A leucine set among glutamates, near the end of a helix, marks the site where this nanobody meets its target, ribosome-recycling factor from Actinomycetes. All structures and binding effects here are computed predictions, and none has been measured.

Target sequence: MASIEKALRDSDLGVNPGNDGVVIRVTLPSLTEERRKEYIKVAHHKAEDARVSIRNIRRNAKEALDKLSKAGGVGEDEISRAEKELDKVTTDHIDKVDESLKHKEVELLEV

Starting nanobody, numbered sequentially along the chain: QVQLQESGGGLVQPGGSLRLSCAASGFTDRTDAAGWFRQAPGKEREFVAASSWKGDYTNYADSVKGRFTISTDNAKNTVYLQMNSLNSGDTAVYYCAALSYTPDPSGKDEVSIYWGQGTQVTVSS

The two are predicted to dock like this:
Amino acid sequence: MASIEKALRDSDLGVNPGNDGVVIRVTLPSLTEERRKEYIKVAHHKAEDARVSIRNIRRNAKEALDKLSKAGGVGEDEISRAEKELDKVTTDHIDKVDESLKHKEVELLEV
Amino acid sequence: QVQLQESGGGLVQPGGSLRLSCAASGFTDRTDAAGWFRQAPGKEREFVAASSWKGDYTNYADSVKGRFTISTDNAKNTVYLQMNSLNSGDTAVYYCAALSYTPDPSGKDEVSIYWGQGTQVTVSS
């Protein structure tokens, strides 16, 4: 308990939990704005990570379809249909990521 | 240099309507989202409404849901706030805000939030 209180006193100049705290009166007119900007950057980076992952899954699936085509046990029409379905699912997921990012930006403007 | 200019404020009777406009100029990048805030005398600025720039996703403060409608016009770089069924609690200076994200290949992405100068809305009997 005492070591936790000491860590709080040592970690920040603003508030002292032991009641001897220094209230730093700062004009932070954009404190919420700076935090909002940070979260928007994070949302954009997470969206890009998701898009990269979706593209990697597409690449691996297309490679598997190419191997099936060369093995000769599956017709070219079936491979072609599978490739079209892969493209559709990929596009649908990319669109959902972009939609989620857009919704998060609107939500972060709210806060 | 981005500038936001609000217009459409004024004096209105309870139950009346106003439509605010916010024209954005000086954008070299697209705006990702836009919104409206308001500040009554002696109070903190509060959120009113926000929209994605395409207008396909919107959010509203609980106190204005069903009475206010936000909309956008991409061709004119303008966001609107239609305010219906106004009451004295809606009296405030209304501010337009716009959010822009600029990716940077070096990883120094930039987020900018632009604010207008405000337009006064007064609801009084």

That leucine, target L109, lies against binder F37 and A50. CDR2 covers the same helix from K102 to E110, while CDR3 follows a second target helix from E33 to H45. Each step mutates the parent, meaning the best binder so far.

What does N to R at position 59 do?

Prediction: Predicted affinity increases greatly. In CDR2, N59 hydrogen-bonds to target E110. The longer, positive arginine makes a salt bridge with that glutamate and packs against both it and target V106. Binder Y101 loses contact with target K41, but this design becomes the parent.

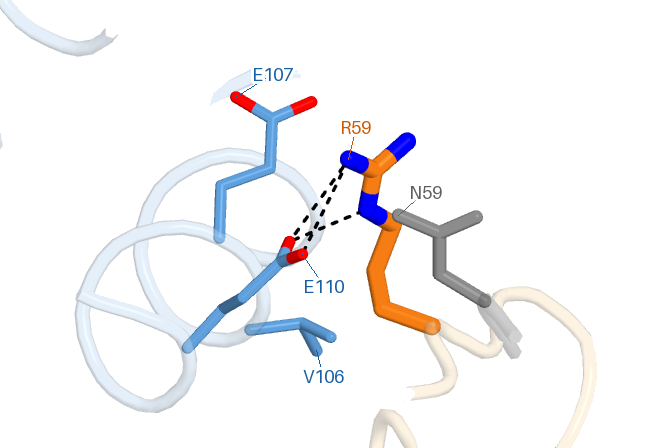
N (gray) to R (orange) at position 59, with target V106, E107 and E110 in blue. These views use one predicted model apiece and draw its polar contacts as dashes; the text goes by what most predictions agree on, which may be fewer bonds.

What follows from A to V at position 33 with V to L at position 111?

Prediction: Predicted affinity decreases sharply. In the parent, A33 of CDR1 grazes target V106 and L109, and V111 of CDR3 rests on target K37, I40 and K41. The variant cannot be placed reliably. Crowding is plausible, but neither mutation can be singled out.

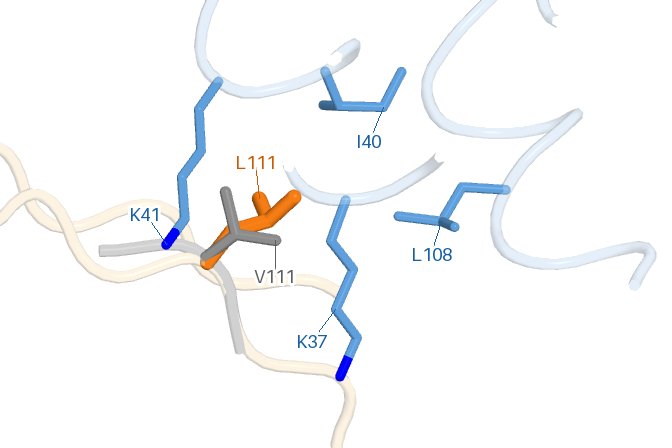
V to L at position 111, with target K37, I40, K41 and L108.

How does S to F at position 52 fare?

Prediction: Modelled affinity decreases. The CDR2 serine only brushes target V106, whereas phenylalanine lies against target K102. The added contact does not explain the loss, though a bulky ring may suit this charged spot poorly.

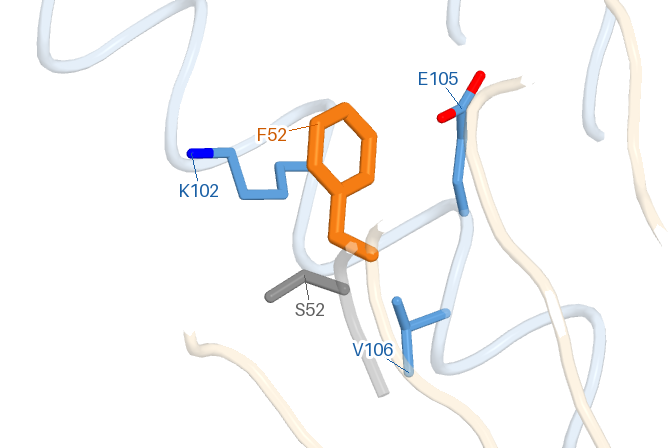
S to F at position 52, with target K102, E105 and V106.

What about P to R at position 103 with S to E at position 112?

Prediction: Predicted affinity increases, and both CDR3 mutations carry forward. Neither original residue holds a steady target contact, and nor does R103. E112 gains a salt bridge to target K37, and binder D109 gains one to target K41. The credit belongs to the pair.

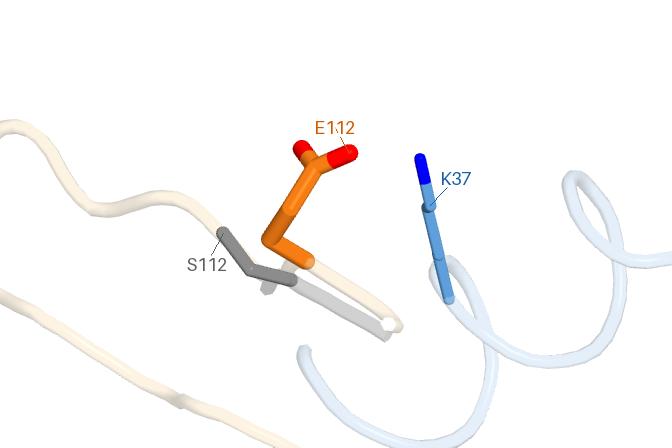
S to E at position 112, with target K37.

What happens with V to I at position 111?

Prediction: Expected affinity decreases. Both side chains sit against target K37, I40 and K41, but binder D109 loses its backbone hydrogen bond and salt bridge to K41. The extra methyl group may nudge the loop out of place.

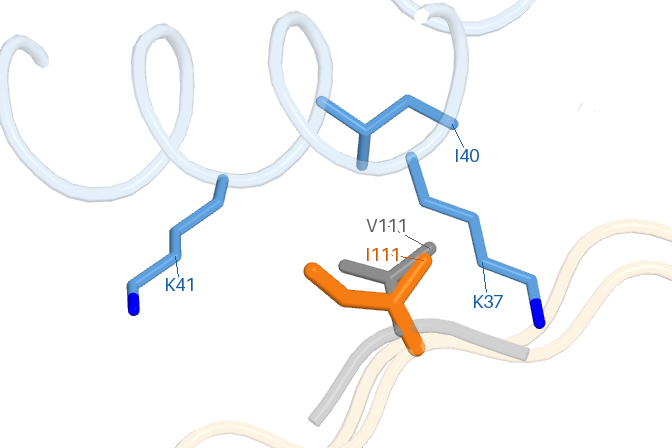
V to I at position 111, with target K37, I40 and K41.

What is the effect of Y to L at position 101?

Prediction: There is a large decrease in predicted affinity. This CDR3 position still contacts target H44, but binder D109 loses its packing and salt bridge with target K41 and its hydrogen bond to target H45. New salt bridges, from binder D56 to target K102 and binder E110 to target K41, do not compensate.

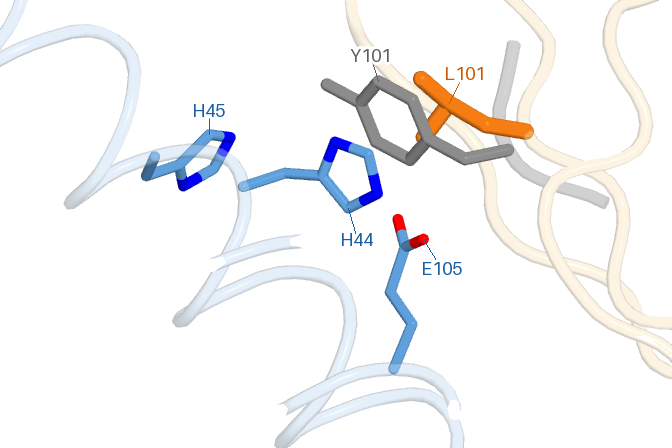
Y to L at position 101, with target H44, H45 and E105.

And Y to Q at position 101?

Prediction: Computed affinity again decreases steeply. Glutamine keeps the contact with target H44 and adds a hydrogen bond, yet binder D109 loses its packing and backbone hydrogen bond with target K41. Both replacements suggest that the tyrosine ring helps hold CDR3 in position.

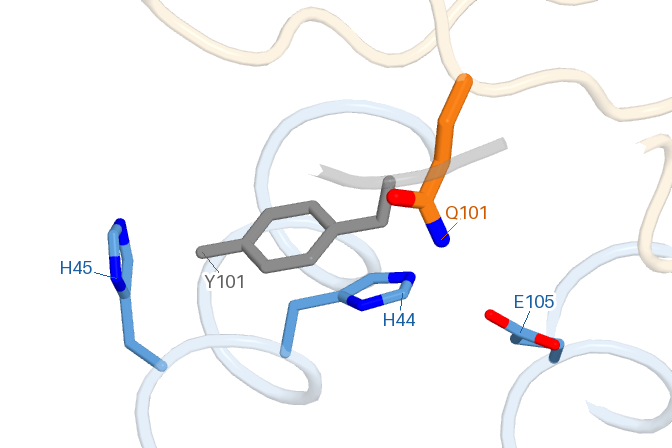
Y to Q at position 101, with target H44, H45 and E105.

What does R to K at position 59 do?

Prediction: Predicted affinity decreases. Lysine retains the contact with target V106 and the salt bridge to target E110, but no longer packs against that glutamate. Arginine's broad, flat tip probably offers something beyond its charge.

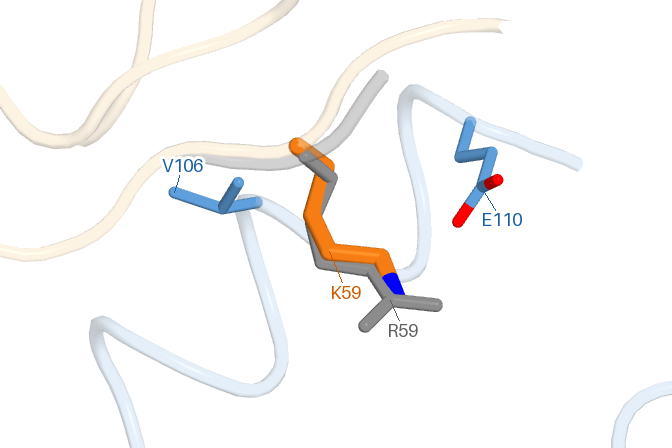
R to K at position 59, with target V106 and E110.

How do Y to W at position 57 and Y to D at position 101 fare together?

Prediction: The pair greatly decreases expected affinity. In the parent, Y57 of CDR2 lies across target H103, V106 and E107, hydrogen-bonding to the last, while Y101 meets target H44. No dependable binding arrangement emerges for the variant. Losing Y101 might suffice, so the tryptophan's effect is unknown.

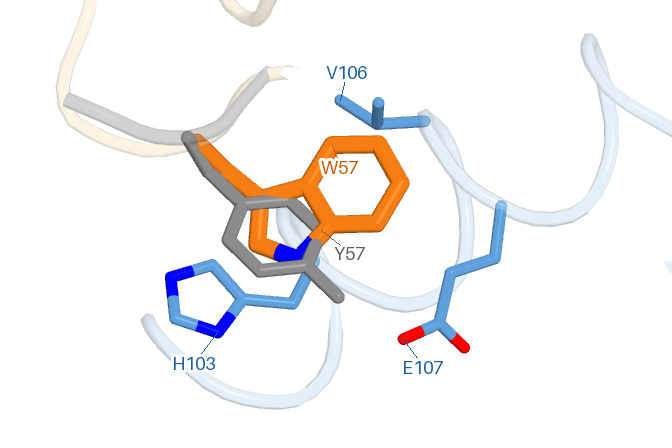
Y to W at position 57, laid onto the parent's pose, with target H103, V106 and E107.

What comes of A to L at position 34?

Prediction: Predicted affinity is about unchanged, and the parent stays. Either CDR1 side chain only skims target L109. Changes elsewhere may cancel out: binder L99 gains contact with target L109, and binder S52 and D56 with target K102, while R59 loses its packing against target E110.

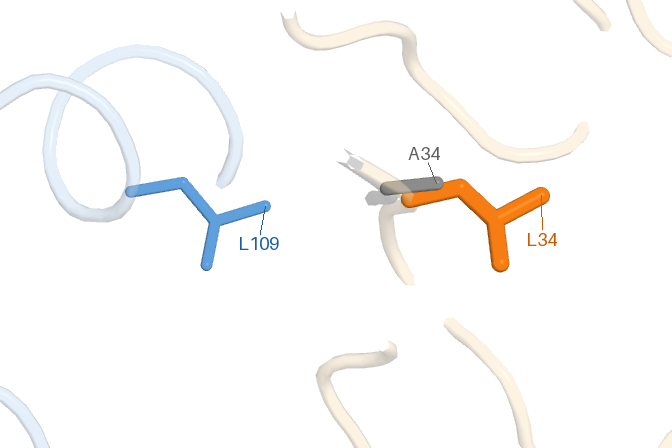
A to L at position 34, with target L109.

What about E to K at position 112?

Prediction: Modelled affinity holds roughly level, and E112 is retained. Reversing the charge removes the salt bridge to target K37, along with binder D109's backbone hydrogen bond to target K41. That bridge therefore seems unlikely to explain, by itself, the earlier gain from positions 103 and 112.

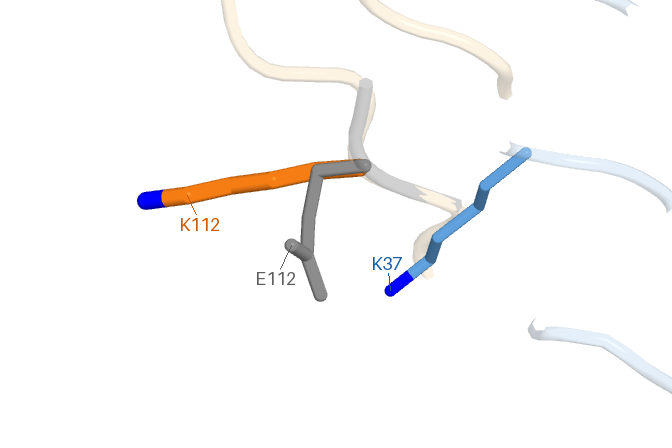
E to K at position 112, with target K37.

What happens with E to K at position 110 of the binder?

Prediction: Little changes in predicted affinity, and the mutation is not kept. This CDR3 glutamate hardly reaches target K41, and lysine makes no lasting contact. Binder D109's backbone hydrogen bond to K41 again disappears at no clear cost.

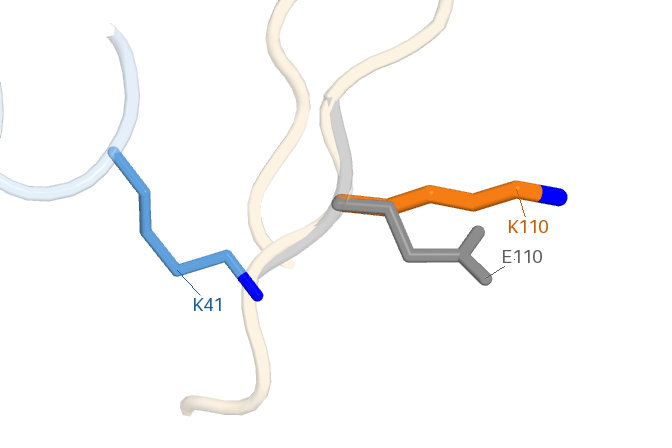
E to K at binder position 110, with target K41.

How does D to Y at position 32 fare?

Prediction: Computed affinity decreases. D32 in CDR1 forms a salt bridge with target K102 but lies against the like-charged target E105. Tyrosine gives up both the bridge and the repulsion, resting on target H44 and E105. Neutral packing appears to be a poor trade here, even though binder S52 and D56 pick up contacts with K102.

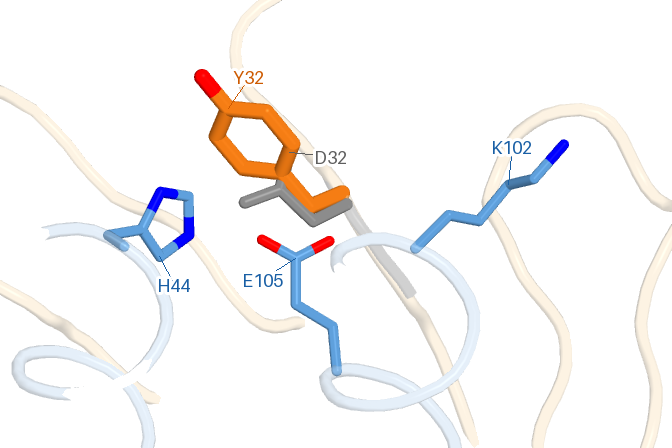
D to Y at position 32, with target H44, K102 and E105.

What follows from S to P at position 51 with Y to P at position 57?

Prediction: Predicted affinity decreases. Neither CDR2 proline keeps a steady contact, so S51's light touch on target V106 and Y57's hold on target H103, V106 and E107 are gone. The binder shifts, bringing its F37 onto target L109 and E110. Lost side chains or a constrained backbone could be responsible.

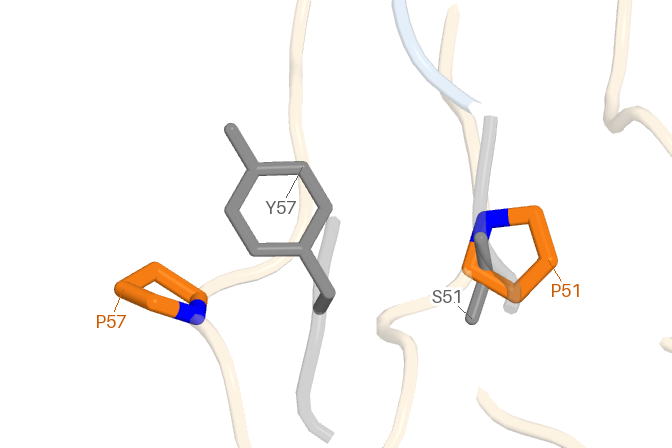
S to P at position 51 and Y to P at position 57, with the old binder laid onto the new pose.

What does Y to T at position 57 do?

Prediction: The result is a decrease in expected affinity. Threonine still meets target H103 and V106, and hydrogen-bonds to H103, but lacks tyrosine's packing and hydrogen bond with target E107. Tyrosine's reach probably matters.

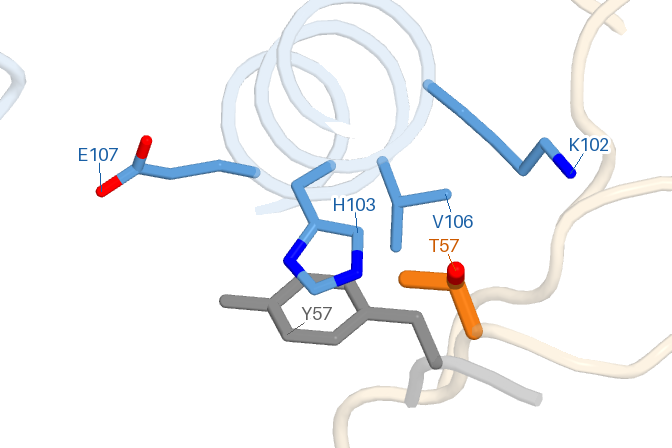
Y to T at position 57, with target K102, H103, V106 and E107.

What is the effect of G to M at position 35?

Prediction: Predicted affinity decreases markedly. The CDR1 glycine lies just within reach of target L109, and with methionine the complex cannot be modelled with confidence. A long side chain may fill the space that the leucine needs.

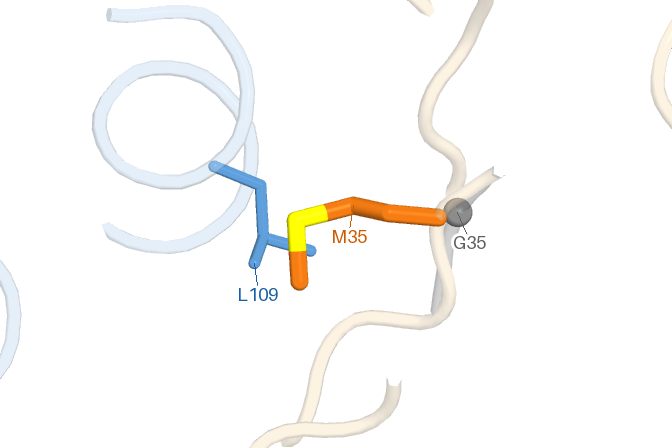
G to M at position 35, laid onto the parent's pose, with target L109.

What comes of D to R at position 32?

Prediction: Predicted affinity increases, and this design becomes the parent. Arginine gives up aspartate's bridge to target K102 but turns the repulsion with target E105 into a salt bridge. Binder S52 and D56 engage K102 instead. They also do so with tyrosine at position 32, so the pairing with E105 is the likelier source of the gain.

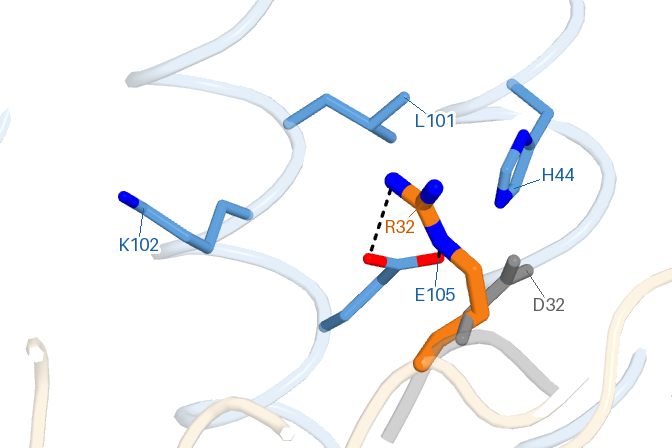
D to R at position 32, with target H44, L101, K102 and E105.

How does R to S at position 30 fare?

Prediction: Computed affinity stays much the same, and the parent is kept. Neither residue at this CDR1 position makes a stable contact with the target.

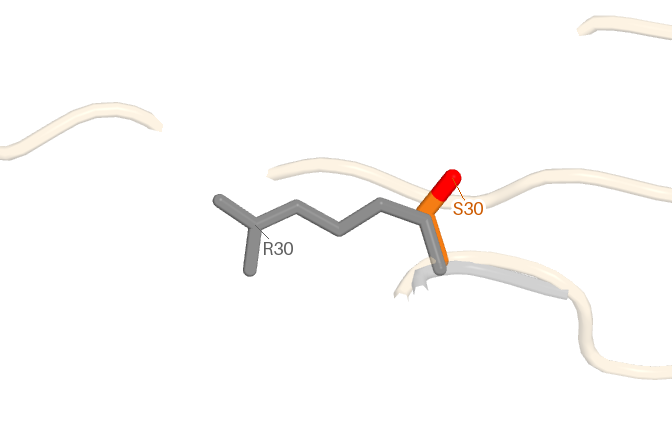
R to S at position 30, with the old binder laid onto the new pose.

The best design combines D to R at position 32, N to R at position 59, P to R at position 103 and S to E at position 112. Its predicted affinity is far higher than the starting nanobody's, and its interface is modelled with moderate confidence.

Final sequence: QVQLQESGGGLVQPGGSLRLSCAASGFTDRTRAAGWFRQAPGKEREFVAASSWKGDYTRYADSVKGRFTISTDNAKNTVYLQMNSLNSGDTAVYYCAALSYTRDPSGKDEVEIYWGQGTQVTVSS

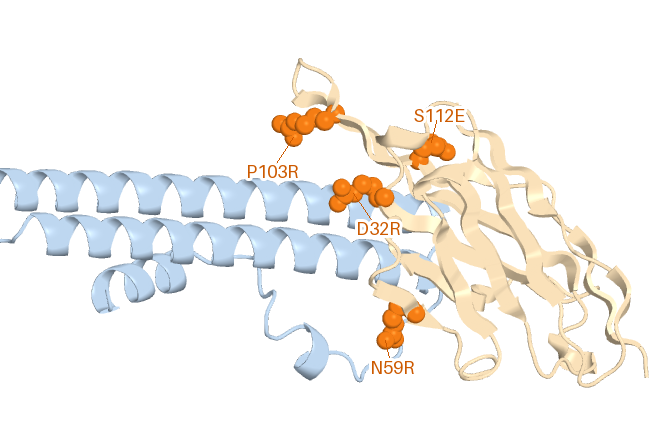
The final complex, with the target pale blue, the binder pale orange and side chains that differ from the start as orange spheres.

Against this target, the predictions favor arginines at binder positions 32 and 59, facing target E105 and E110. They favor tyrosine at 57, spanning target H103 to E107, and at 101, against target H44. Binder D56 and D109 supply negative partners for target K102 and K41. Hydrophobic binder residues L99, V111 and I113 cover the helix around target K37 and I40, with valine preferred to isoleucine at 111, while F47 and A50 cover target L109.

Charge at binder positions 30, 110 and 112 seems to matter little. The predictions disfavor bulky side chains at 35 and 52, tyrosine at 32, the pair of prolines in CDR2, and the replacements tried for Y57 and Y101. Mutations that loosen binder D109's packing or salt bridge with target K41 also call for caution, even when the mutated residue keeps its own contacts.